# Designing a minibinder against RimM

How does a small protein cover exposed nonpolar side chains while satisfying the backbone groups and charges around them? This site on the bacterial ribosome maturation factor RimM presents all three: hydrophobic strands, a glycine-containing loop and a charged rim.

The target, from Pseudomonadota: MKSQNDEYILVGKVGKPIGLKGWAKINSYTRPEENIGNYESFFQGSKKKPISIESSKKSGKNLIIKFKSIDTREDIEILKNNDLFIKAIDLPELKDNEFYWKDLIGMEVYNLKKEYFGKVKELIEAGSGDVMVIKEDRDKSILIPFEYGDYVKEVKDNKIFVDWDRDD

The 64-residue starting binder: DKPTMEESVEYLEKNGFEVEFEDGELTIYPKRDIKFKDFPRKLLKEIQYYIVELKYLYKEYLNQ

Nothing here is measured; structures and binding effects alike are computational predictions. Each candidate is made from and compared with the parent sequence, the best design so far. Residues belong to the binder unless marked as the target's.

## The hydrophobic strands and neighboring loop

Problem: Would Q48->M be considered an affinity-maturing mutation?

Solution: Yes, it is predicted to mature affinity. Q48, on the second helix, lies against target V131, L143, I144 and P145 and hydrogen-bonds to the target's L143 backbone. Methionine gives up that bond, keeps the packing and reaches target W164. A nonpolar side chain probably suits this greasy patch better than an amide, which is costly to remove from water. M48 joins the parent sequence.

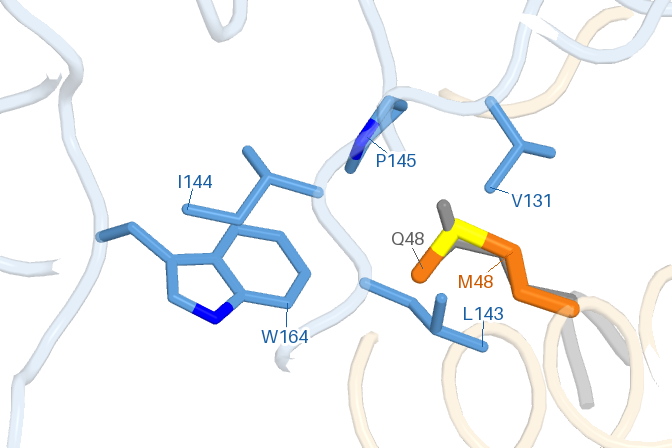
Q48->M beside target V131, L143, I144, P145 and W164, with the old side chain gray, the new one orange and target residues blue. Throughout, dashed lines are the polar contacts of just the one model drawn; some don't hold up in repeat predictions, and the text doesn't count them.

Problem: True or false: I34->Q strengthens binding to the target.

Solution: False; predicted binding is essentially unchanged. This loop residue bonds to target S128 through its backbone, which glutamine does just as isoleucine does.

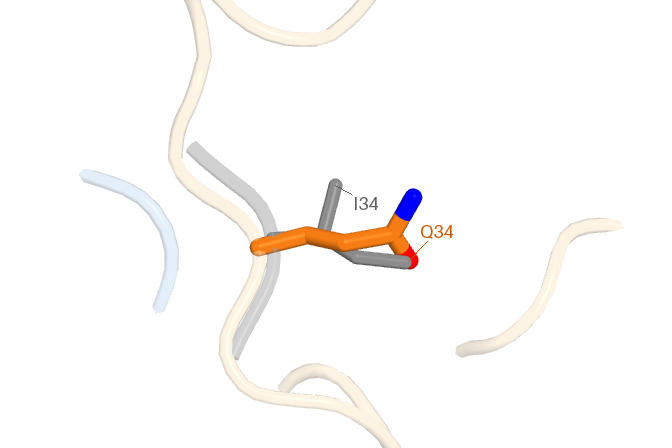
I34->Q, with no target residue near enough to draw.

Problem: Estimate whether F17->Y + M48->L + K55->Y + Y56->R improves, impairs or maintains binding.

Solution: It likely impairs binding, the model predicts. Y17 gains a hydrogen bond to target S128 and Y55 still meets target I124, but L48 loses target I144 and W164. R56 trades target E122 for a bond to target S141 and sits near the like charge of target K135. Repulsion may contribute, but no mutation can be blamed individually.

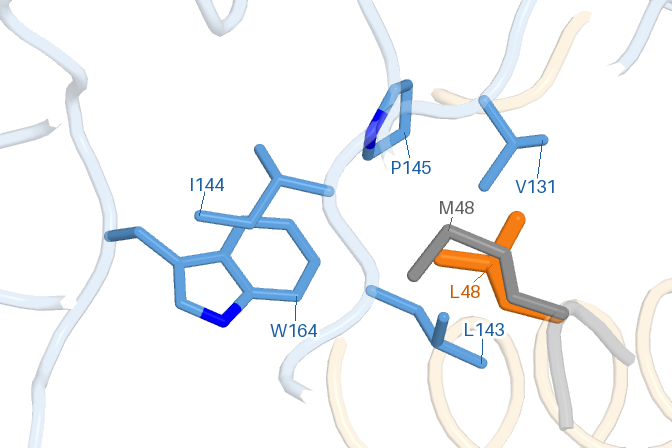
M48->L beside target V131, L143, I144, P145 and W164.

Problem: Would I34->L mature affinity?

Solution: No, computed affinity stays flat. The backbone bond to target S128 again survives, suggesting that the side chain matters little here.

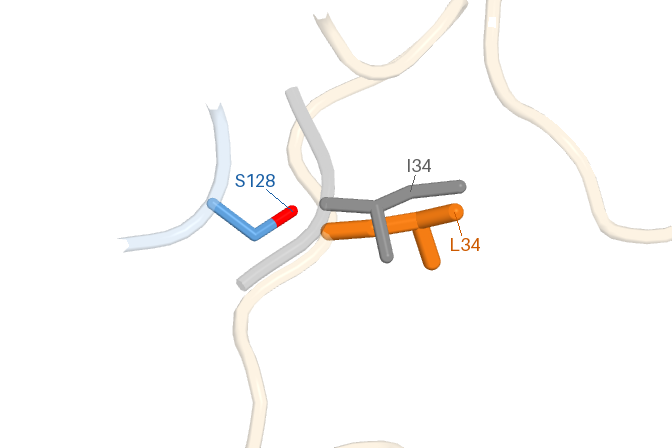
I34->L beside target S128.

Problem: True or false: F17->Y + I34->S + F36->W + K59->R strengthens binding.

Solution: True, predicted binding improves. W36 keeps phenylalanine's contacts with target S128, G129, V131 and P145, adds target A126, and hydrogen-bonds to the target backbone at S128 and D130. R59 forms a salt bridge with target E122, where lysine had no steady partner. Y17 swaps packing for a hydrogen bond at target S128, and S34 preserves the backbone bond. The larger ring and new charge pair are plausible contributors, though neither is tested alone. All four mutations enter the parent sequence.

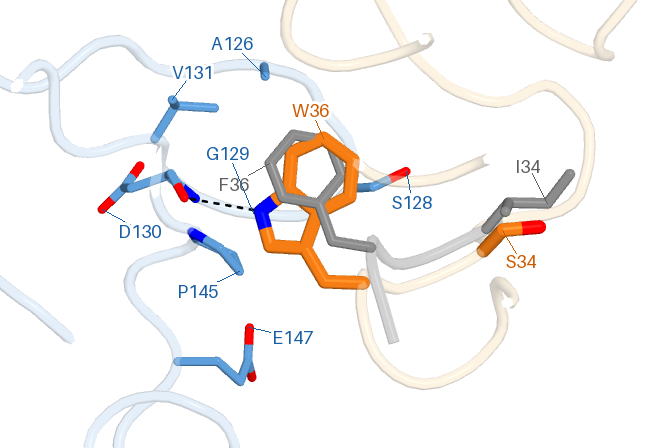
F36->W + I34->S beside target A126, S128, G129, D130, V131, P145 and E147.

## The binder's strands and the rim

Problem: Does Y17->F + D23->Y + P30->S + Y56->E improve, impair or maintain binding?

Solution: It is expected to maintain binding. Where D23 only grazed the surface, Y23 rests against target K16, P17 and K80 and bonds to target R73. The S30 backbone bonds to target K61. However, F17 loses its hydrogen bond and E56 lets go of target E122 and I124, so gains and losses may cancel.

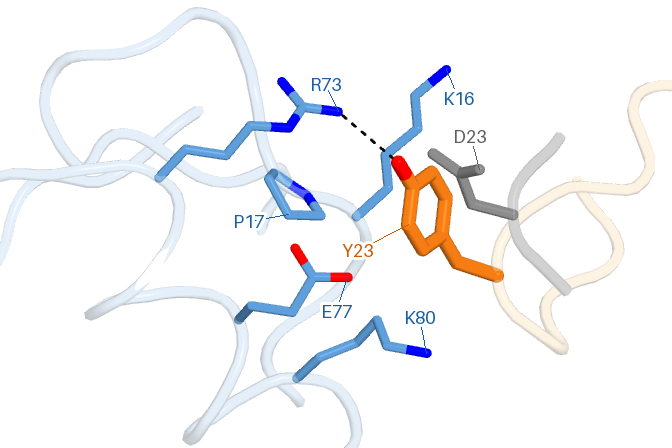
D23->Y beside target K16, P17, R73, E77 and K80.

Problem: Would E20->W + D23->R + Y29->R + I51->V count as affinity maturation?

Solution: No, modelled affinity stays flat. W20 loses the salt bridge to target K61, R29 loosens contact with that same lysine, and R23 brings positive charge near target K80. V51 still touches target A126. The contacts do not explain why these apparent losses are tolerated.

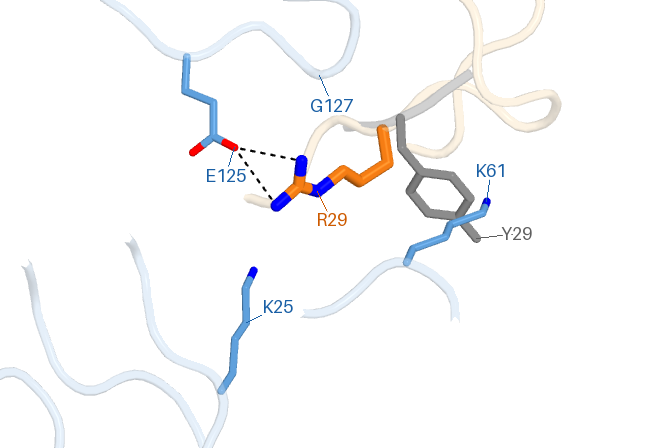
Y29->R beside target K25, K61, E125 and G127.

Problem: True or false: I28->M strengthens binding.

Solution: False; computed binding hardly changes. Both side chains only brush target A126 and G127.

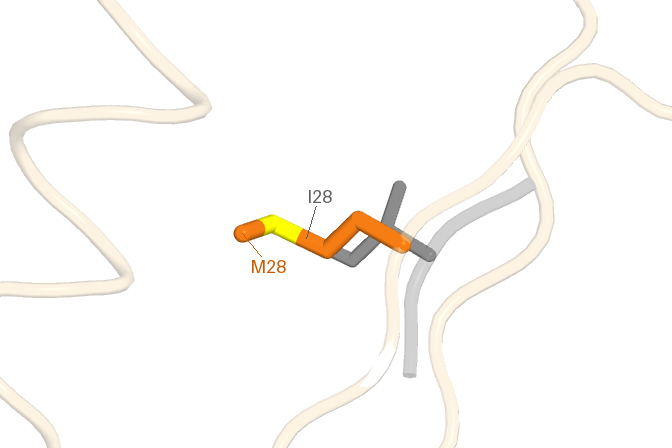
I28->M, with no target residue within drawing range.

Problem: Estimate the effect of E20->M + K35->N + F39->Y + Y56->F on binding.

Solution: Binding is predicted to hold. M20 loses the salt bridge to target K61, and F56 cannot hydrogen-bond to target E122, though its ring still lies against it. N35 remains marginal, while Y39 gains a bond to target S128 that may compensate.

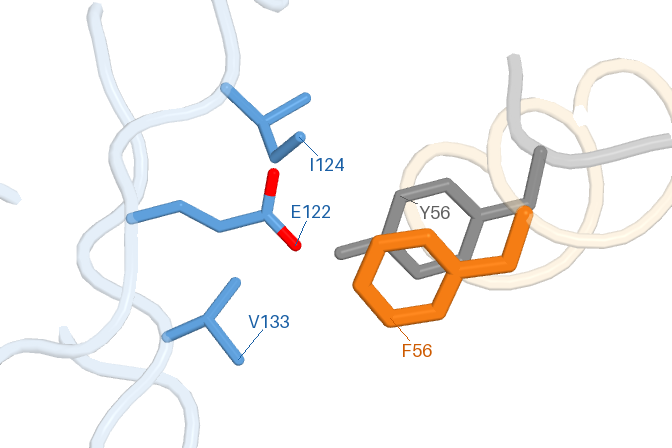
Y56->F beside target E122, I124 and V133.

Problem: Would Y17->H + E20->W + I28->T + Y56->N mature affinity?

Solution: No, it erodes predicted affinity. H17 still bonds to target S128 and T28 gains a bond to the target's A126 backbone, but W20 loses its salt bridge and N56 leaves target E122 and I124. Earlier candidates tolerate similar losses separately, so the cause may be their combination or an effect on the binder's own fold.

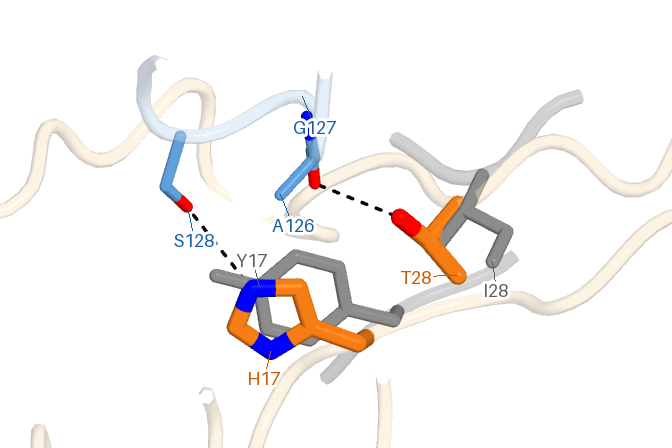
Y17->H + I28->T beside target A126, G127 and S128.

## The second helix and its surroundings

Problem: True or false: E46->K strengthens binding.

Solution: False; modelled binding is essentially unchanged. Neither residue makes lasting contact with the target, which probably explains why the charge can be reversed.

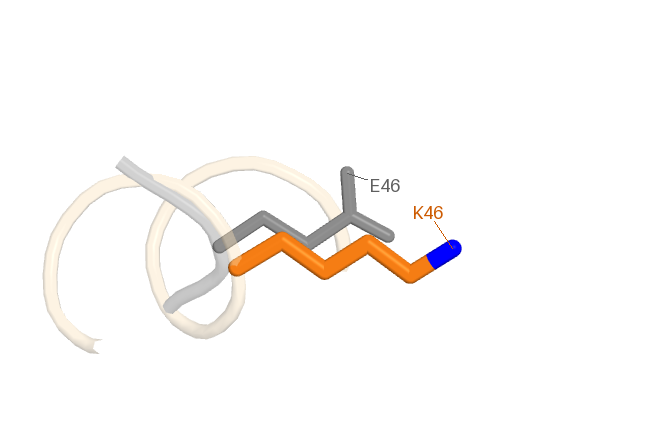
E46->K, with no target residue close enough to show.

Problem: Does E25->N improve, impair or maintain binding?

Solution: It likely maintains binding, by prediction. On the second strand, E25 only skims target G15, K16, K25 and N27, and asparagine likewise skims target N27 and N81. The charge seems to contribute little.

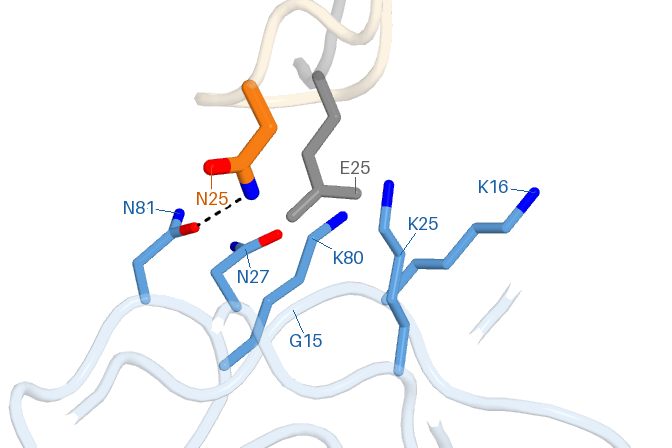
E25->N beside target G15, K16, K25, N27, K80 and N81.

Problem: Would R41->H be an affinity-maturing mutation?

Solution: No, predicted affinity stays flat. Histidine keeps contact with target W164 but loses target Y151, along with the salt bridge and hydrogen bond to target D163. Perhaps competition from water makes those polar links worth little.

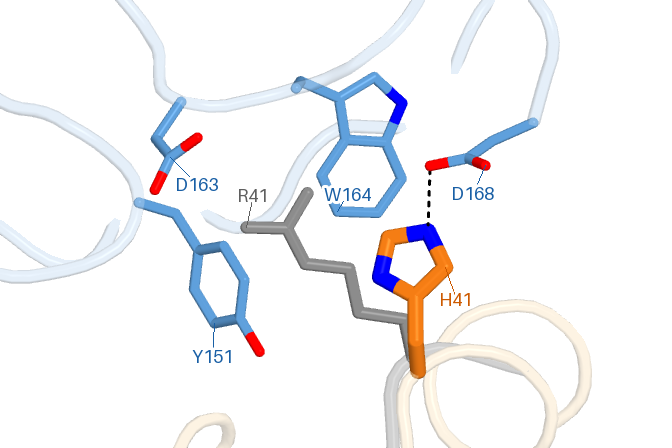
R41->H beside target Y151, D163, W164 and D168.

Problem: True or false: F39->I strengthens binding.

Solution: False; expected binding stays about the same. Whether aromatic or branched, this loop side chain scarcely reaches target S128 and Y151.

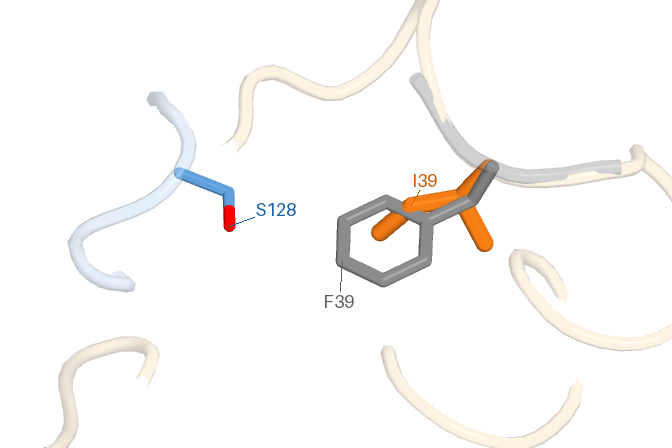
F39->I beside target S128.

Problem: Estimate whether M48->P improves, impairs or maintains binding.

Solution: It is predicted to impair binding severely. Proline retains target V131 but abandons target L143, I144, P145 and W164. It probably leaves the patch poorly filled and, lacking a backbone NH, may also distort the helix.

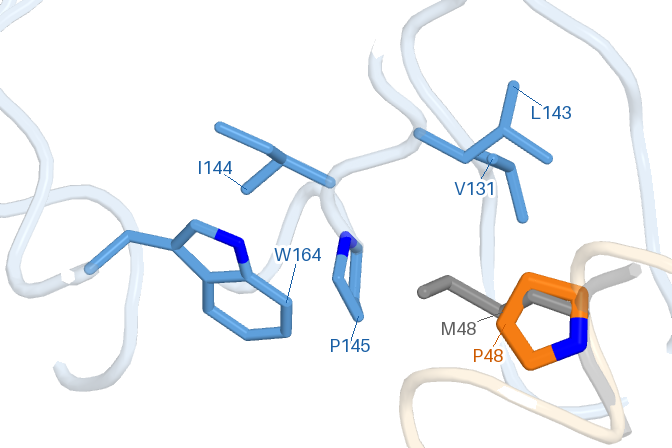
M48->P beside target V131, L143, I144, P145 and W164.

Problem: Would M48->I mature affinity?

Solution: No, computed affinity stays flat. Isoleucine covers target V131, L143 and P145 without reaching target I144 or W164, suggesting that nonpolar coverage matters more than methionine's length. Leucine makes the same contacts, so its candidate's setback may come from the accompanying mutations.

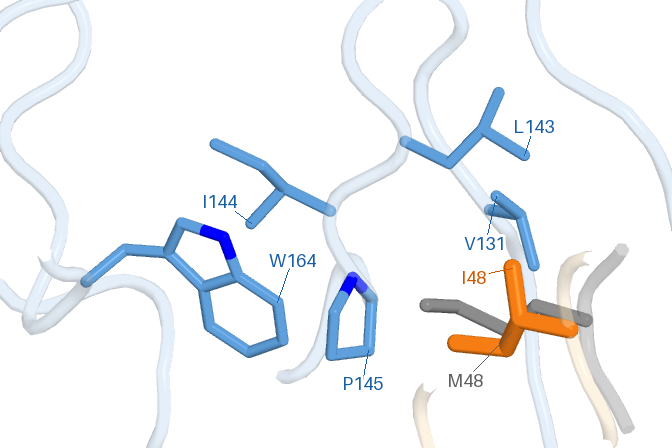
M48->I beside target V131, L143, I144, P145 and W164.

## The whole interface

The best design carries F17->Y + I34->S + F36->W + Q48->M + K59->R. It is predicted to bind far better than the start, with a confidently modelled interface.

Its sequence: DKPTMEESVEYLEKNGYEVEFEDGELTIYPKRDSKWKDFPRKLLKEIMYYIVELKYLYREYLNQ

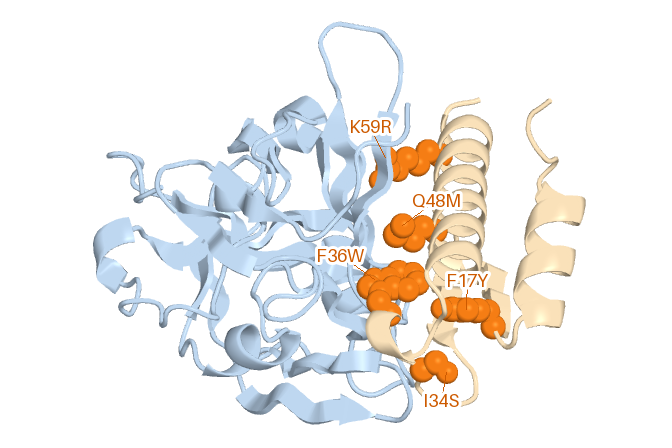
The final complex, with the target pale blue, the binder pale orange and side chains that differ from the start as orange spheres.

What does RimM want from a binder? The predictions most clearly favor a nonpolar, helix-compatible residue at position 48, methionine or isoleucine, over target V131, L143 and P145. L44 and V52 extend that hydrophobic face, though neither is varied. They also favor, as a group, W36 and Y17 against the target loop around S128, S34 bonding through its backbone, and R59 paired with target E122.

Positions 25, 28, 34, 39, 41 and 46 tolerate the single mutations tried, with no predicted gain. An aromatic residue at 56 is the cautious choice: arginine and asparagine appear in candidates predicted to bind more weakly, although glutamate is tolerated in another combination. Above all, the predictions argue against proline at 48 and, less strongly, against polar glutamine on that hydrophobic patch.